Shaping a nanobody against an HPt domain

The target is an HPt domain-containing protein from Tyzzerella sp. An114. Its site is largely helical, with hydrophobic side chains set among charged and polar ones.

Target sequence: MPMILKELSEILNIDLATTVARFGNNEMLFVRFIKKFPNDKTYSALCEAVENKDYKAIETSAHTLKGIAANLGLSEIQSFSDNIVIAVRNEKYDDIGELFVTLKSVYQKAIDAISCLE

Starting nanobody: QVKLQESGGGLVQPGESLTLSCAVSVRVDEDQLVGWYRQAPGKQREMVASILEDGASDYLDSVKGRFTVSRDNTKNTVKLQMNSLKPEDTAIYYCNALVLVGLIIYNYWGQGTQVTVSS

Structure prediction before any mutation:
């Protein structure tokens, strides 16, 4: 179902005023930017790193995803990516599996919503 | 690395015209928004005009019909044609580029060029 930017922001709890300000208050530029998110390979790199238990790669990918999410106003993805970074840095490796399940849920929600954006 | 080089400012009389130019060294395949901002003494910086890489543009209401932003992607140049200049247009004018590389935002500012409109 097609949707407009305001509807997307309500579904994903994006603070549009703060977020679009990073894009020169240009909504079209923001829409172009956020539509690239489903094609970005950072999440799949994180998935692979988690599967391989490559903790350095997990930290790198999660930290990158956190930054991307912050720029897009995707606060849930930002927060749960940060939790993974913190877990790696504190050597709490046994926590990562469960943290990743949570991130996967909010990531899929975002991808589904963005795919409907006009 | 993006570099912004502004030119074209100066002192003019009301009703005259100036063309500001901003050389923007960016790759052709990158999404970008180039904007002209101005700041008068004691006031906050405000967006005057902006242009996307495909030519879509936006303007401050008070300059619509008088100012035109344009870009030449072959020369990586963005120009602001300022017609019918008024004393209230007096300000330092800045070029700004927001360049999207993948999902990273790069924000660049020029040094500014003074535009003064006097009697």
């Amino acid at each position: 179902m097609p949707m407009i930017l305001k509807e997307l922001s309500e579904i994903l709890n994006i603070d549009l005023a703060t977020t679009v300000a990073r894009f020169g208050n240009n909504e079209m530029l923001f829409v172009r930017f956020i539509k690239k998110f489903p094609n970005d390979k950072t999440y799949s790199a994180l998935c692979e790193a988690v599967e391989n238990k490559d903790y350095k790669a997990i930290e790198t990918s999660a930290h990158t995803l956190k930054g991307i999410a912050a720029n897009l106003g995707l606060s849930e993805i930002q927060s749960f990516s940060d939790n993974i970074v913190i877990a790696v840095r504190n050597e709490k490796y046994d926590d990562i599996g469960e943290l990743f399940v949570t991130l996967k849920s909010v990531y899929q929600k975002a991808i589904d919503a963005i795919s409907c954006l006009e | 690395q993006v570099k912004l080089q502004e030119s074209g400012g100066g002192l003019v009389q009301p009703g005259e015209s100036l063309t500001l130019s901003c050389a923007v060294s960016v790759r052709v395949d990158e999404d970008q928004l180039v904007g002209w901002y101005r700041q008068a003494p004691g006031k906050q910086r405000e967006m005057v005009a902006s242009i996307l890489e495909d030519g879509a543009s936006d303007y401050l209401d008070s300059v619509k019909g008088r100012f035109t932003v344009s870009r030449d992607n072959t020369k990586n140049t963005v120009k602001l044609q300022m017609n019918s200049l008024k004393p209230e247009d007096t300000a330092i004018y800045y070029c700004n580029a927001l360049v999207l590389v993948g999902l990273i935002i790069y924000n660049y500012w020029g040094q500014g060029t003074q535009v003064t409109v006097s009697s």

All structures and binding changes here come from computation, with no measurement to confirm them. Numbering runs sequentially along each chain, without an antibody scheme.

At the start, the binder's CDR3 loop lays Leu98, Leu100, Leu103 and Ile105 across a patch around target Phe23, Leu29 and Phe33. Binder Leu33 in CDR1 and Leu52 in CDR2 also touch target Leu29. Binder Asp31 forms a salt bridge with target Lys36, as binder Glu53 and Asp54 do with target Arg32. Each candidate carries substitutions in the incumbent, the best binder so far, and is compared with it.

Do lysine in place of Leu98 and asparagine in place of Gly102 strengthen or weaken the complex? Result: they are predicted to weaken it greatly. Lys98 keeps target Phe23 and reaches Gly24 but loses Leu29, while Asn102 only grazes target Ile68. A charge beside this hydrophobic patch is plausibly costly.

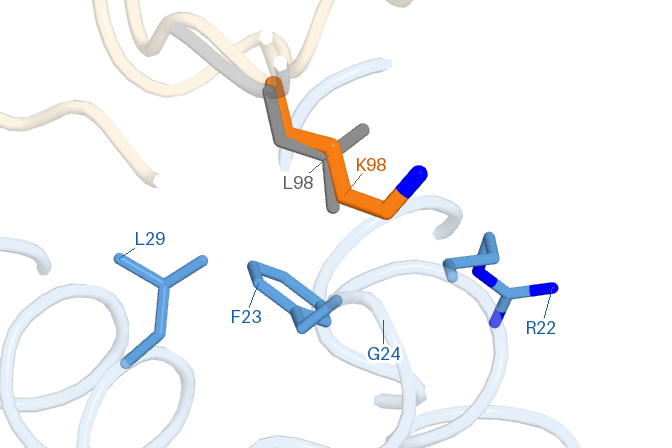
Lysine (orange) replaces Leu98 (gray) near target Phe23, Gly24 and Leu29 (blue). In every panel, a dashed line is a polar contact in that particular model; a bond that most other predictions lack is treated as absent in the text.

With isoleucine in place of Leu52, tyrosine for Asp54, aspartate for Gly102 and valine for Ile104, is the incumbent's binding retained, exceeded or missed? Result: predicted binding falls far short. No reliable pose emerges. Tyrosine cannot reproduce Asp54's salt bridge with target Arg32, but the cause remains unresolved.

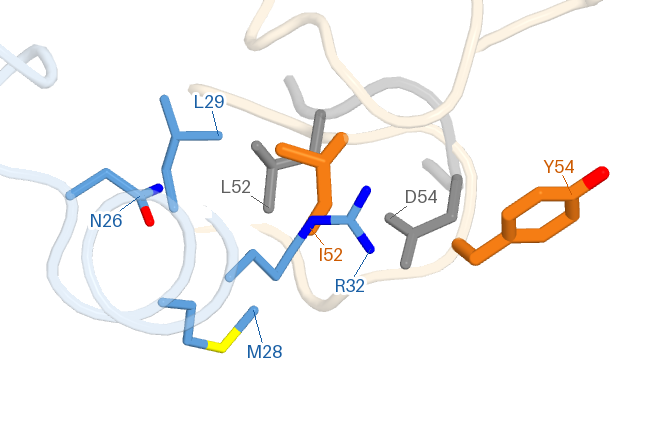
Ile52 and Tyr54 with target Met28, Leu29 and Arg32.

What happens to binding with isoleucine in place of Leu33 and methionine in place of Leu103? Result: it probably deteriorates. Ile33 still touches target Asn26 and Leu29, and Met103 keeps the leucine's partners while adding target Leu72. The contacts do not explain the loss.

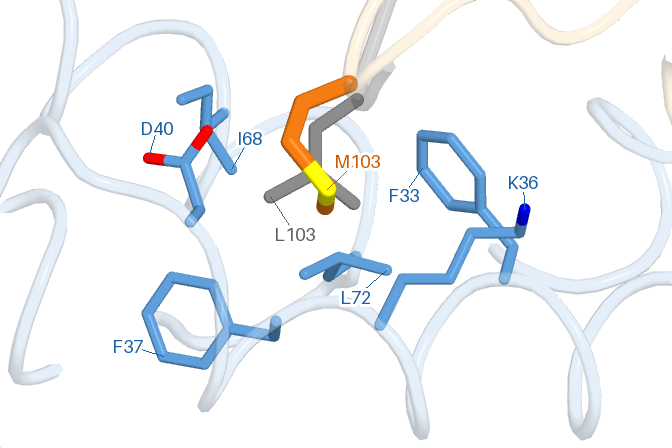
Met103 with target Phe33, Phe37, Ile68 and Leu72.

Is the complex stronger or weaker with arginine in place of Gly102 and isoleucine in place of Leu103? Result: weaker, by prediction. Arg102 gains a salt bridge to target Asp40 and a hydrogen bond to Thr42. Ile103 keeps target Ile68 and makes a backbone hydrogen bond to Asn71, but leaves Phe33, Lys36, Phe37 and Asp40. The new polar bonds apparently cannot repay the lost packing.

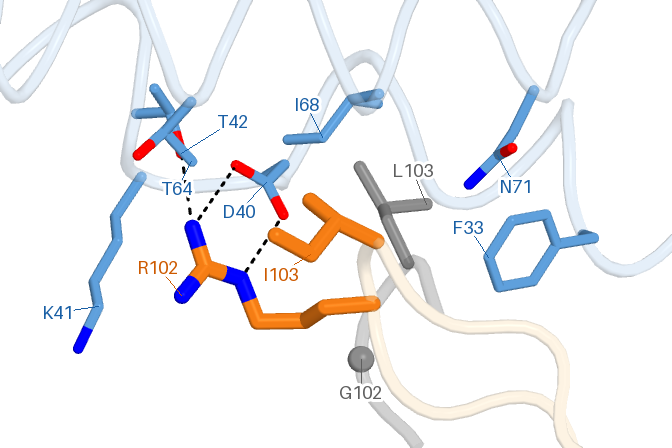
Arg102 and Ile103 with target Asp40, Thr42 and Ile68, the old binder overlaid on the new pose.

Can isoleucine in place of Leu33, phenylalanines for Leu98 and Leu100, and aspartate for Ile105 match the incumbent? Result: the computed binding falls far short. The model cannot place this binder confidently. Bulkier rings and a new charge may suit target Phe23 and Phe33 poorly.

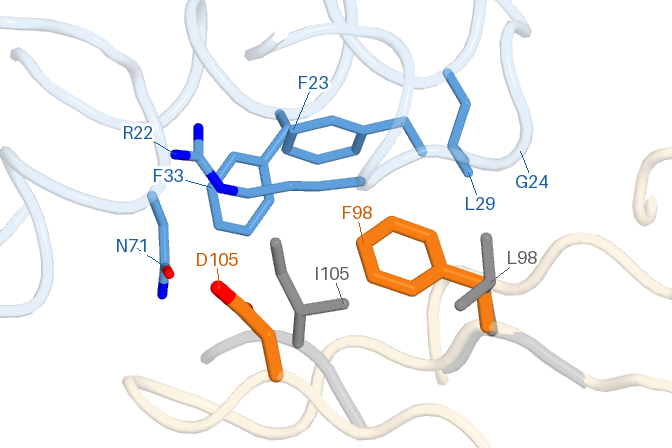
Phe98 and Asp105, overlaid on the earlier pose, with target Phe23, Leu29 and Phe33.

How does binding respond to methionine in place of Leu103 and leucine in place of Ile105? Result: it probably improves, and this candidate becomes the incumbent. Flexible Met103 preserves the leucine's contacts, while Leu105 keeps target Phe23 but releases Phe33 and Asn71. Binder Leu100 trades target Leu29 for Lys36. These contacts offer no clear reason for the gain, and Met103's earlier appearance in a losing pair suggests that context matters.

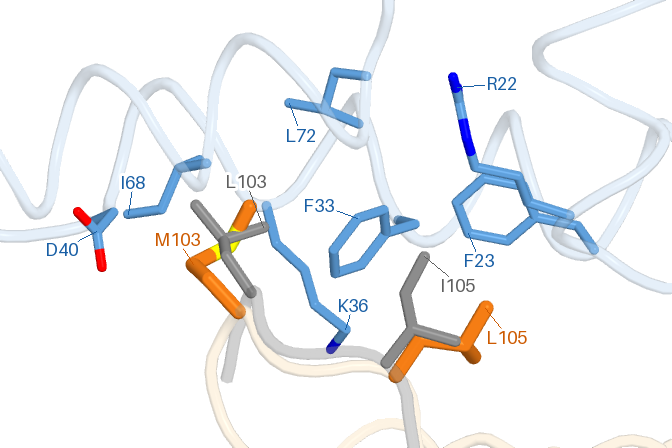
Met103 and Leu105 with target Phe23, Phe33 and Ile68.

Do isoleucine in place of Leu98 and serine in place of Ile104 tighten or loosen the complex? Result: they are expected to tighten it, and both carry forward. Ile98 keeps target Phe23 and Leu29; Ser104, like its predecessor, merely brushes target Phe33. Binder Leu100 shifts from target Lys36 onto Phe23 and Leu29, and binder Leu33 reaches target Gly24, suggesting a snugger seat on the patch.

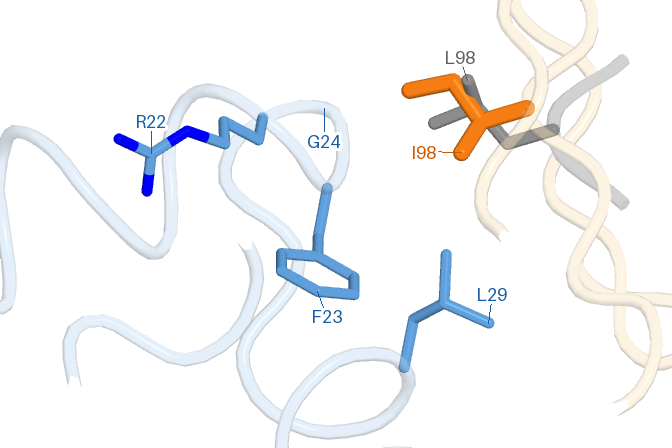
Ile98 with target Phe23 and Leu29.

Where do tyrosine in place of Leu52 and asparagine in place of Gly102 leave binding relative to the incumbent? Result: far below it in the prediction. There is no dependable pose. Tyrosine may crowd target Asn26, Met28 and Leu29, where leucine sat, or the loop may need glycine's flexibility.

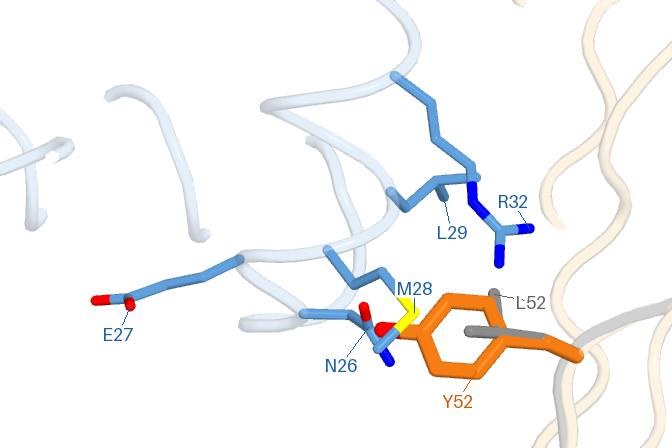
Tyr52, overlaid on the earlier pose, with target Asn26, Met28 and Leu29.

What follows from asparagine in place of both Asp54 and Gly102, aspartate for Ile98 and phenylalanine for Leu100? Result: binding probably deteriorates sharply. The docking position becomes uncertain. The candidate removes a charge that paired with target Arg32 and adds one where isoleucine met target Phe23 and Leu29; either could hurt.

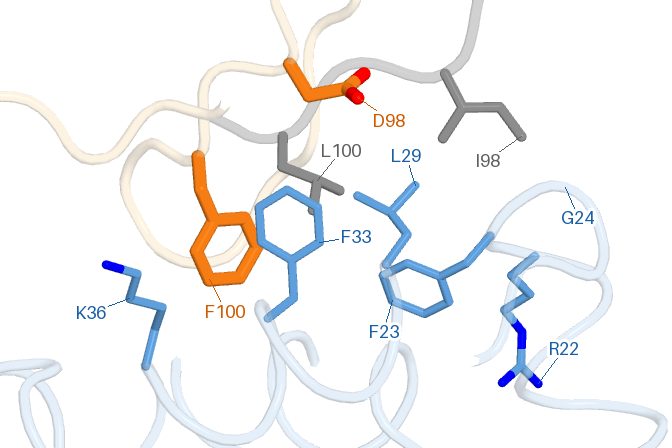
Asp98 and Phe100 with target Phe23, Leu29 and Phe33.

Do serine in place of Asp29, proline for Glu30, isoleucine for Val34 and tyrosine for Leu105 strengthen or weaken the complex? Result: they strengthen it in the model, giving a new incumbent. Tyr105 keeps target Arg22 and Phe23 and adds Phe33 and Asn71, as might suit a ring with a polar tip. Pro30 gains a backbone hydrogen bond to target Arg32, while Ser29 and Ile34 make no lasting contact. Binder Met103 adds target Leu72 and a backbone hydrogen bond to Asn71. These gains seem to outweigh the loss of binder Asp54's salt bridge and some packing, though no single substitution can be credited.

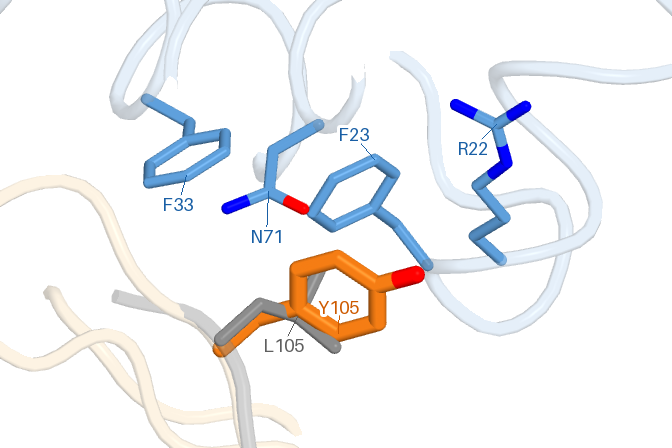
Tyr105 with target Arg22, Phe23, Phe33 and Asn71.

Does a binder with aspartate in place of Ser50 and asparagine in place of Tyr105 retain, exceed or fall short of the incumbent's binding? Result: it is predicted to fall far short. Asp50 hydrogen-bonds to target Asn26, and Asn105 to target Asn71 and the Arg22 backbone. Yet position 105 loses target Phe33, and binder Glu53 loses its salt bridge. Hydrogen bonds, for which water competes, seem a poor exchange.

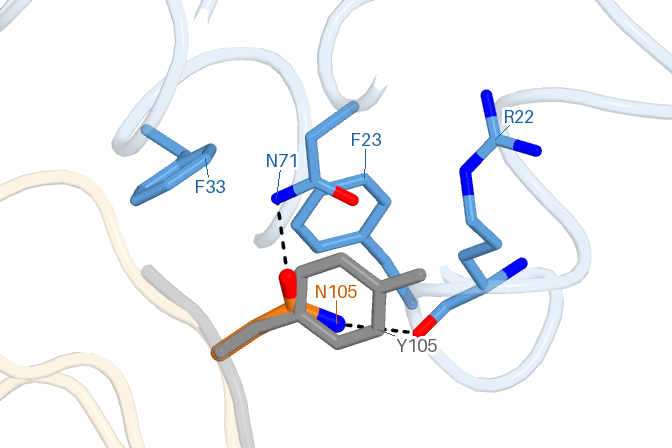
Asn105 with target Arg22, Phe23 and Asn71.

What happens with serine in place of Asp31 and lysine in place of Asp58? Result: binding probably drops steeply. Ser31 abandons the salt bridge to target Lys36, while Lys58 hydrogen-bonds to the target's Asn25 backbone. Binder Asp54 takes over from Glu53 at target Arg32, and the backbone bonds of binder Pro30 and Met103 disappear. Removing acids beside basic target residues is plausibly costly.

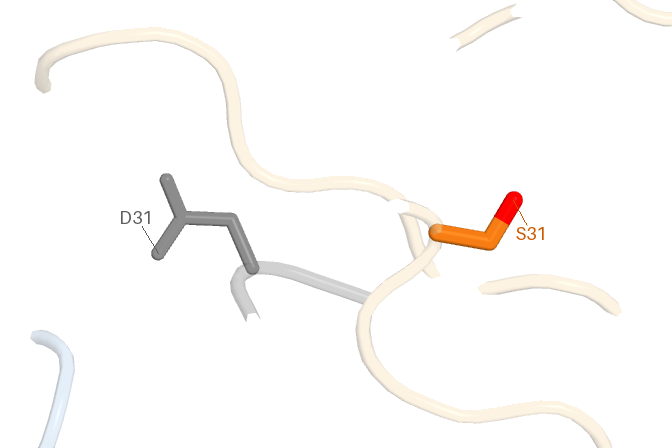
Ser31, with the old binder overlaid on the new pose and no target residue near enough to draw.

Do serine in place of Asp31 and arginine in place of Leu33 help or hinder the complex? Result: they hinder it severely, by prediction. No trustworthy pose is found. Target Lys36 loses its acidic partner, and a charge replaces the leucine that covered target Asn26 and Leu29; both are plausible causes.

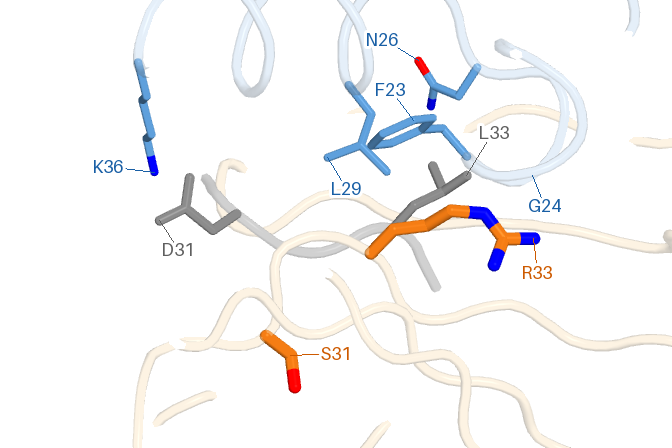
Ser31 and Arg33 with target Asn26, Leu29 and Lys36.

How does arginine in place of Leu33, paired with isoleucine in place of Leu52, compare with the incumbent? Result: modelled binding is far weaker. The pose is again unresolved. Both leucines lay against the target's Asn26 region, so keeping Asp31 evidently cannot offset the added charge, the altered branching, or both.

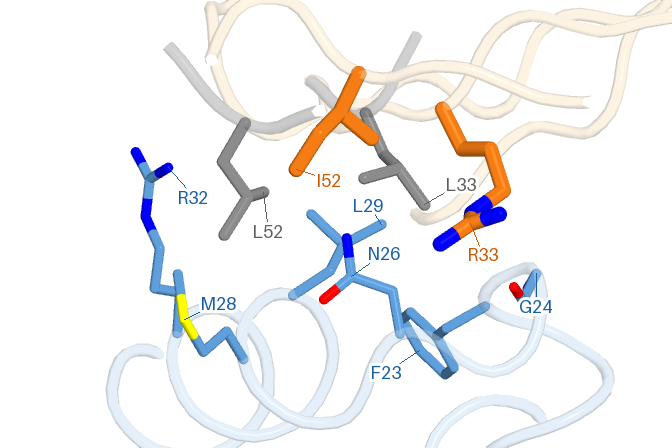
Arg33 and Ile52 with target Asn26, Met28 and Leu29.

What becomes of binding with arginine in place of Asp31, serine for Leu33, tyrosine for Ser104 and phenylalanine for Tyr105? Result: it probably worsens greatly. Arg31 puts a positive charge beside target Lys36, likely turning attraction into repulsion. Ser33 loses target Asn26, Phe105 loses target Phe33 and Asn71, and Tyr104 stays peripheral.

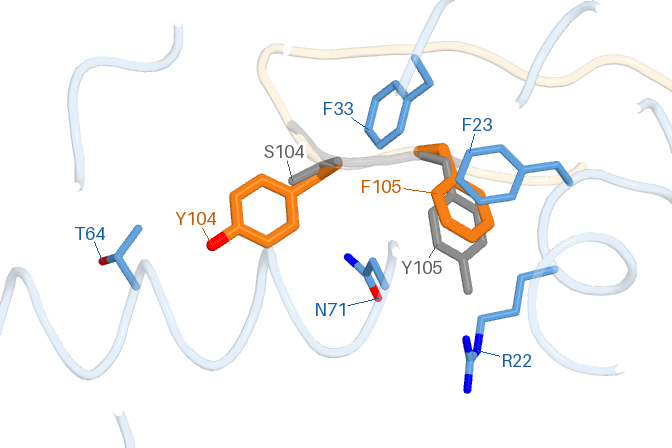
Tyr104 and Phe105 with target Phe23, Phe33 and Asn71.

Do valine in place of Leu100 and phenylalanine in place of Tyr105 strengthen or weaken the complex? Result: the prediction is a large weakening. Shorter Val100 keeps target Phe33 but loses Phe23 and Leu29. Phe105, lacking the hydroxyl, again misses target Phe33 and Asn71. Reach appears to matter even in such conservative substitutions.

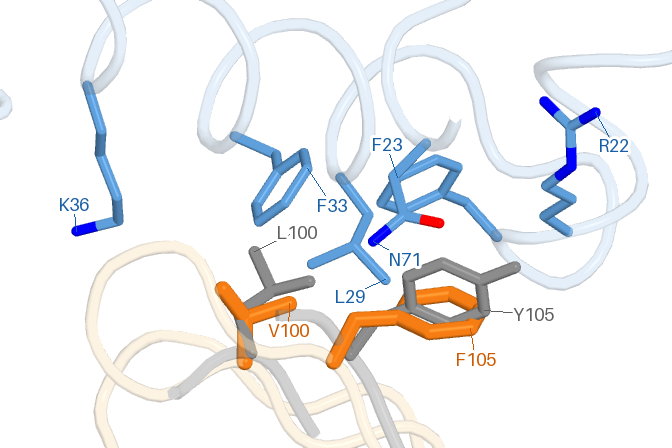
Val100 and Phe105 with target Phe23, Leu29, Phe33 and Asn71.

Is the incumbent's binding retained with arginine in place of Leu33, valines for Ile98 and Leu100, and isoleucine for Met103? Result: computed binding falls far short. No convincing pose appears. Shorter side chains may underfill the patch around target Phe23 and Phe33, though the charge at binder position 33 could also be responsible.

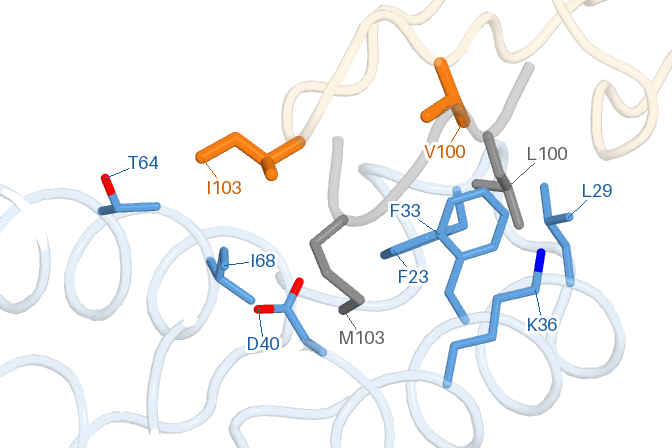
Val100 and Ile103 with target Phe23, Phe33 and Ile68.

What happens when the binder carries phenylalanine in place of Ile98 and threonine in place of Tyr105? Result: binding probably deteriorates badly. Phe98 adds target Arg22 to its contacts, while Thr105 keeps target Phe23 and Phe33 but loses Arg22 and Asn71. Binder Met103 loses its backbone bond too, so relocating the ring may unsettle CDR3.

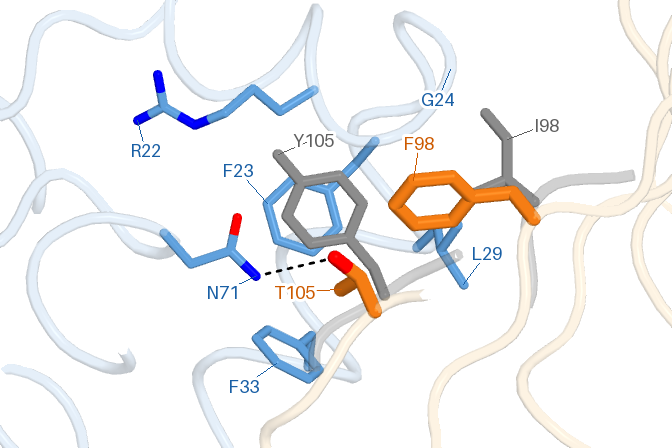
Phe98 and Thr105 with target Arg22, Phe23 and Asn71.

Is the complex stronger or weaker with leucine in place of Pro30, tyrosine for Leu33, phenylalanine for Ser50 and aspartate for Ser104? Result: much weaker in the model. Leu30 loses the backbone bond to target Arg32, Tyr33 loses target Asn26, and Asp104 holds no contact. Phe50 settles against target Asn26 and Leu29, but binder Glu53's salt bridge and binder Leu100's contact with target Phe23 vanish. The added bulk may displace the binder.

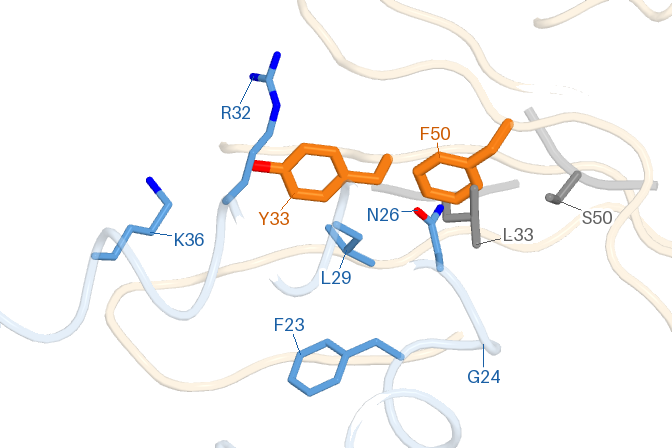
Tyr33 and Phe50 with target Asn26, Leu29 and Arg32.

The best design overall is therefore the incumbent carrying Ser29, Pro30, Ile34, Ile98, Met103, Ser104 and Tyr105. It is predicted to bind far better than the starting nanobody, with a confidently modelled interface.

Final sequence: QVKLQESGGGLVQPGESLTLSCAVSVRVSPDQLIGWYRQAPGKQREMVASILEDGASDYLDSVKGRFTVSRDNTKNTVKLQMNSLKPEDTAIYYCNAIVLVGMSYYNYWGQGTQVTVSS

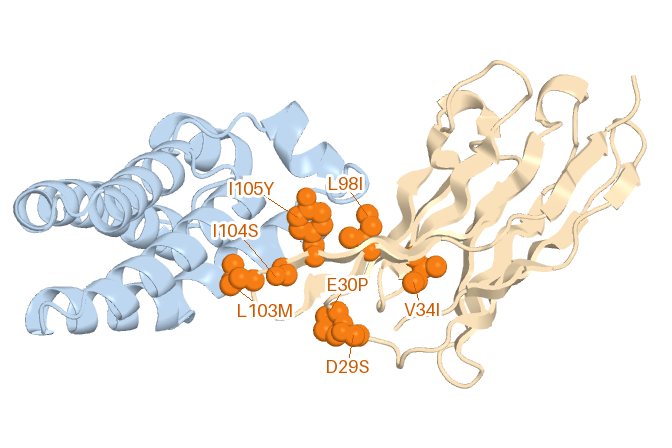
The whole final complex, with the target pale blue, the binder pale orange and side chains that differ from the start as orange spheres.

What does this target want from a binder? Since substitutions always came in groups, each preference is an inference. The predictions favor medium aliphatic side chains at binder positions 98 and 100, here isoleucine and leucine, over target Phe23, Leu29 and Phe33. They favor methionine or leucine at binder position 103, reaching target Phe37 and Ile68, and tyrosine at 105, spanning target Arg22 to Asn71. Binder Leu33 and Leu52 cover the neighboring surface around target Asn26, Met28 and Leu29.

At the edge, the predictions favor acids, with binder Asp31 facing target Lys36 and binder Glu53 facing target Arg32, supported by the backbone bond from binder Pro30. They disfavor charges on the hydrophobic patch, shortened side chains or added rings at binder positions 98 and 100, and trading packing for hydrogen bonds. Binder Gly102 also seems best kept, since every candidate replacing it has weaker predicted binding.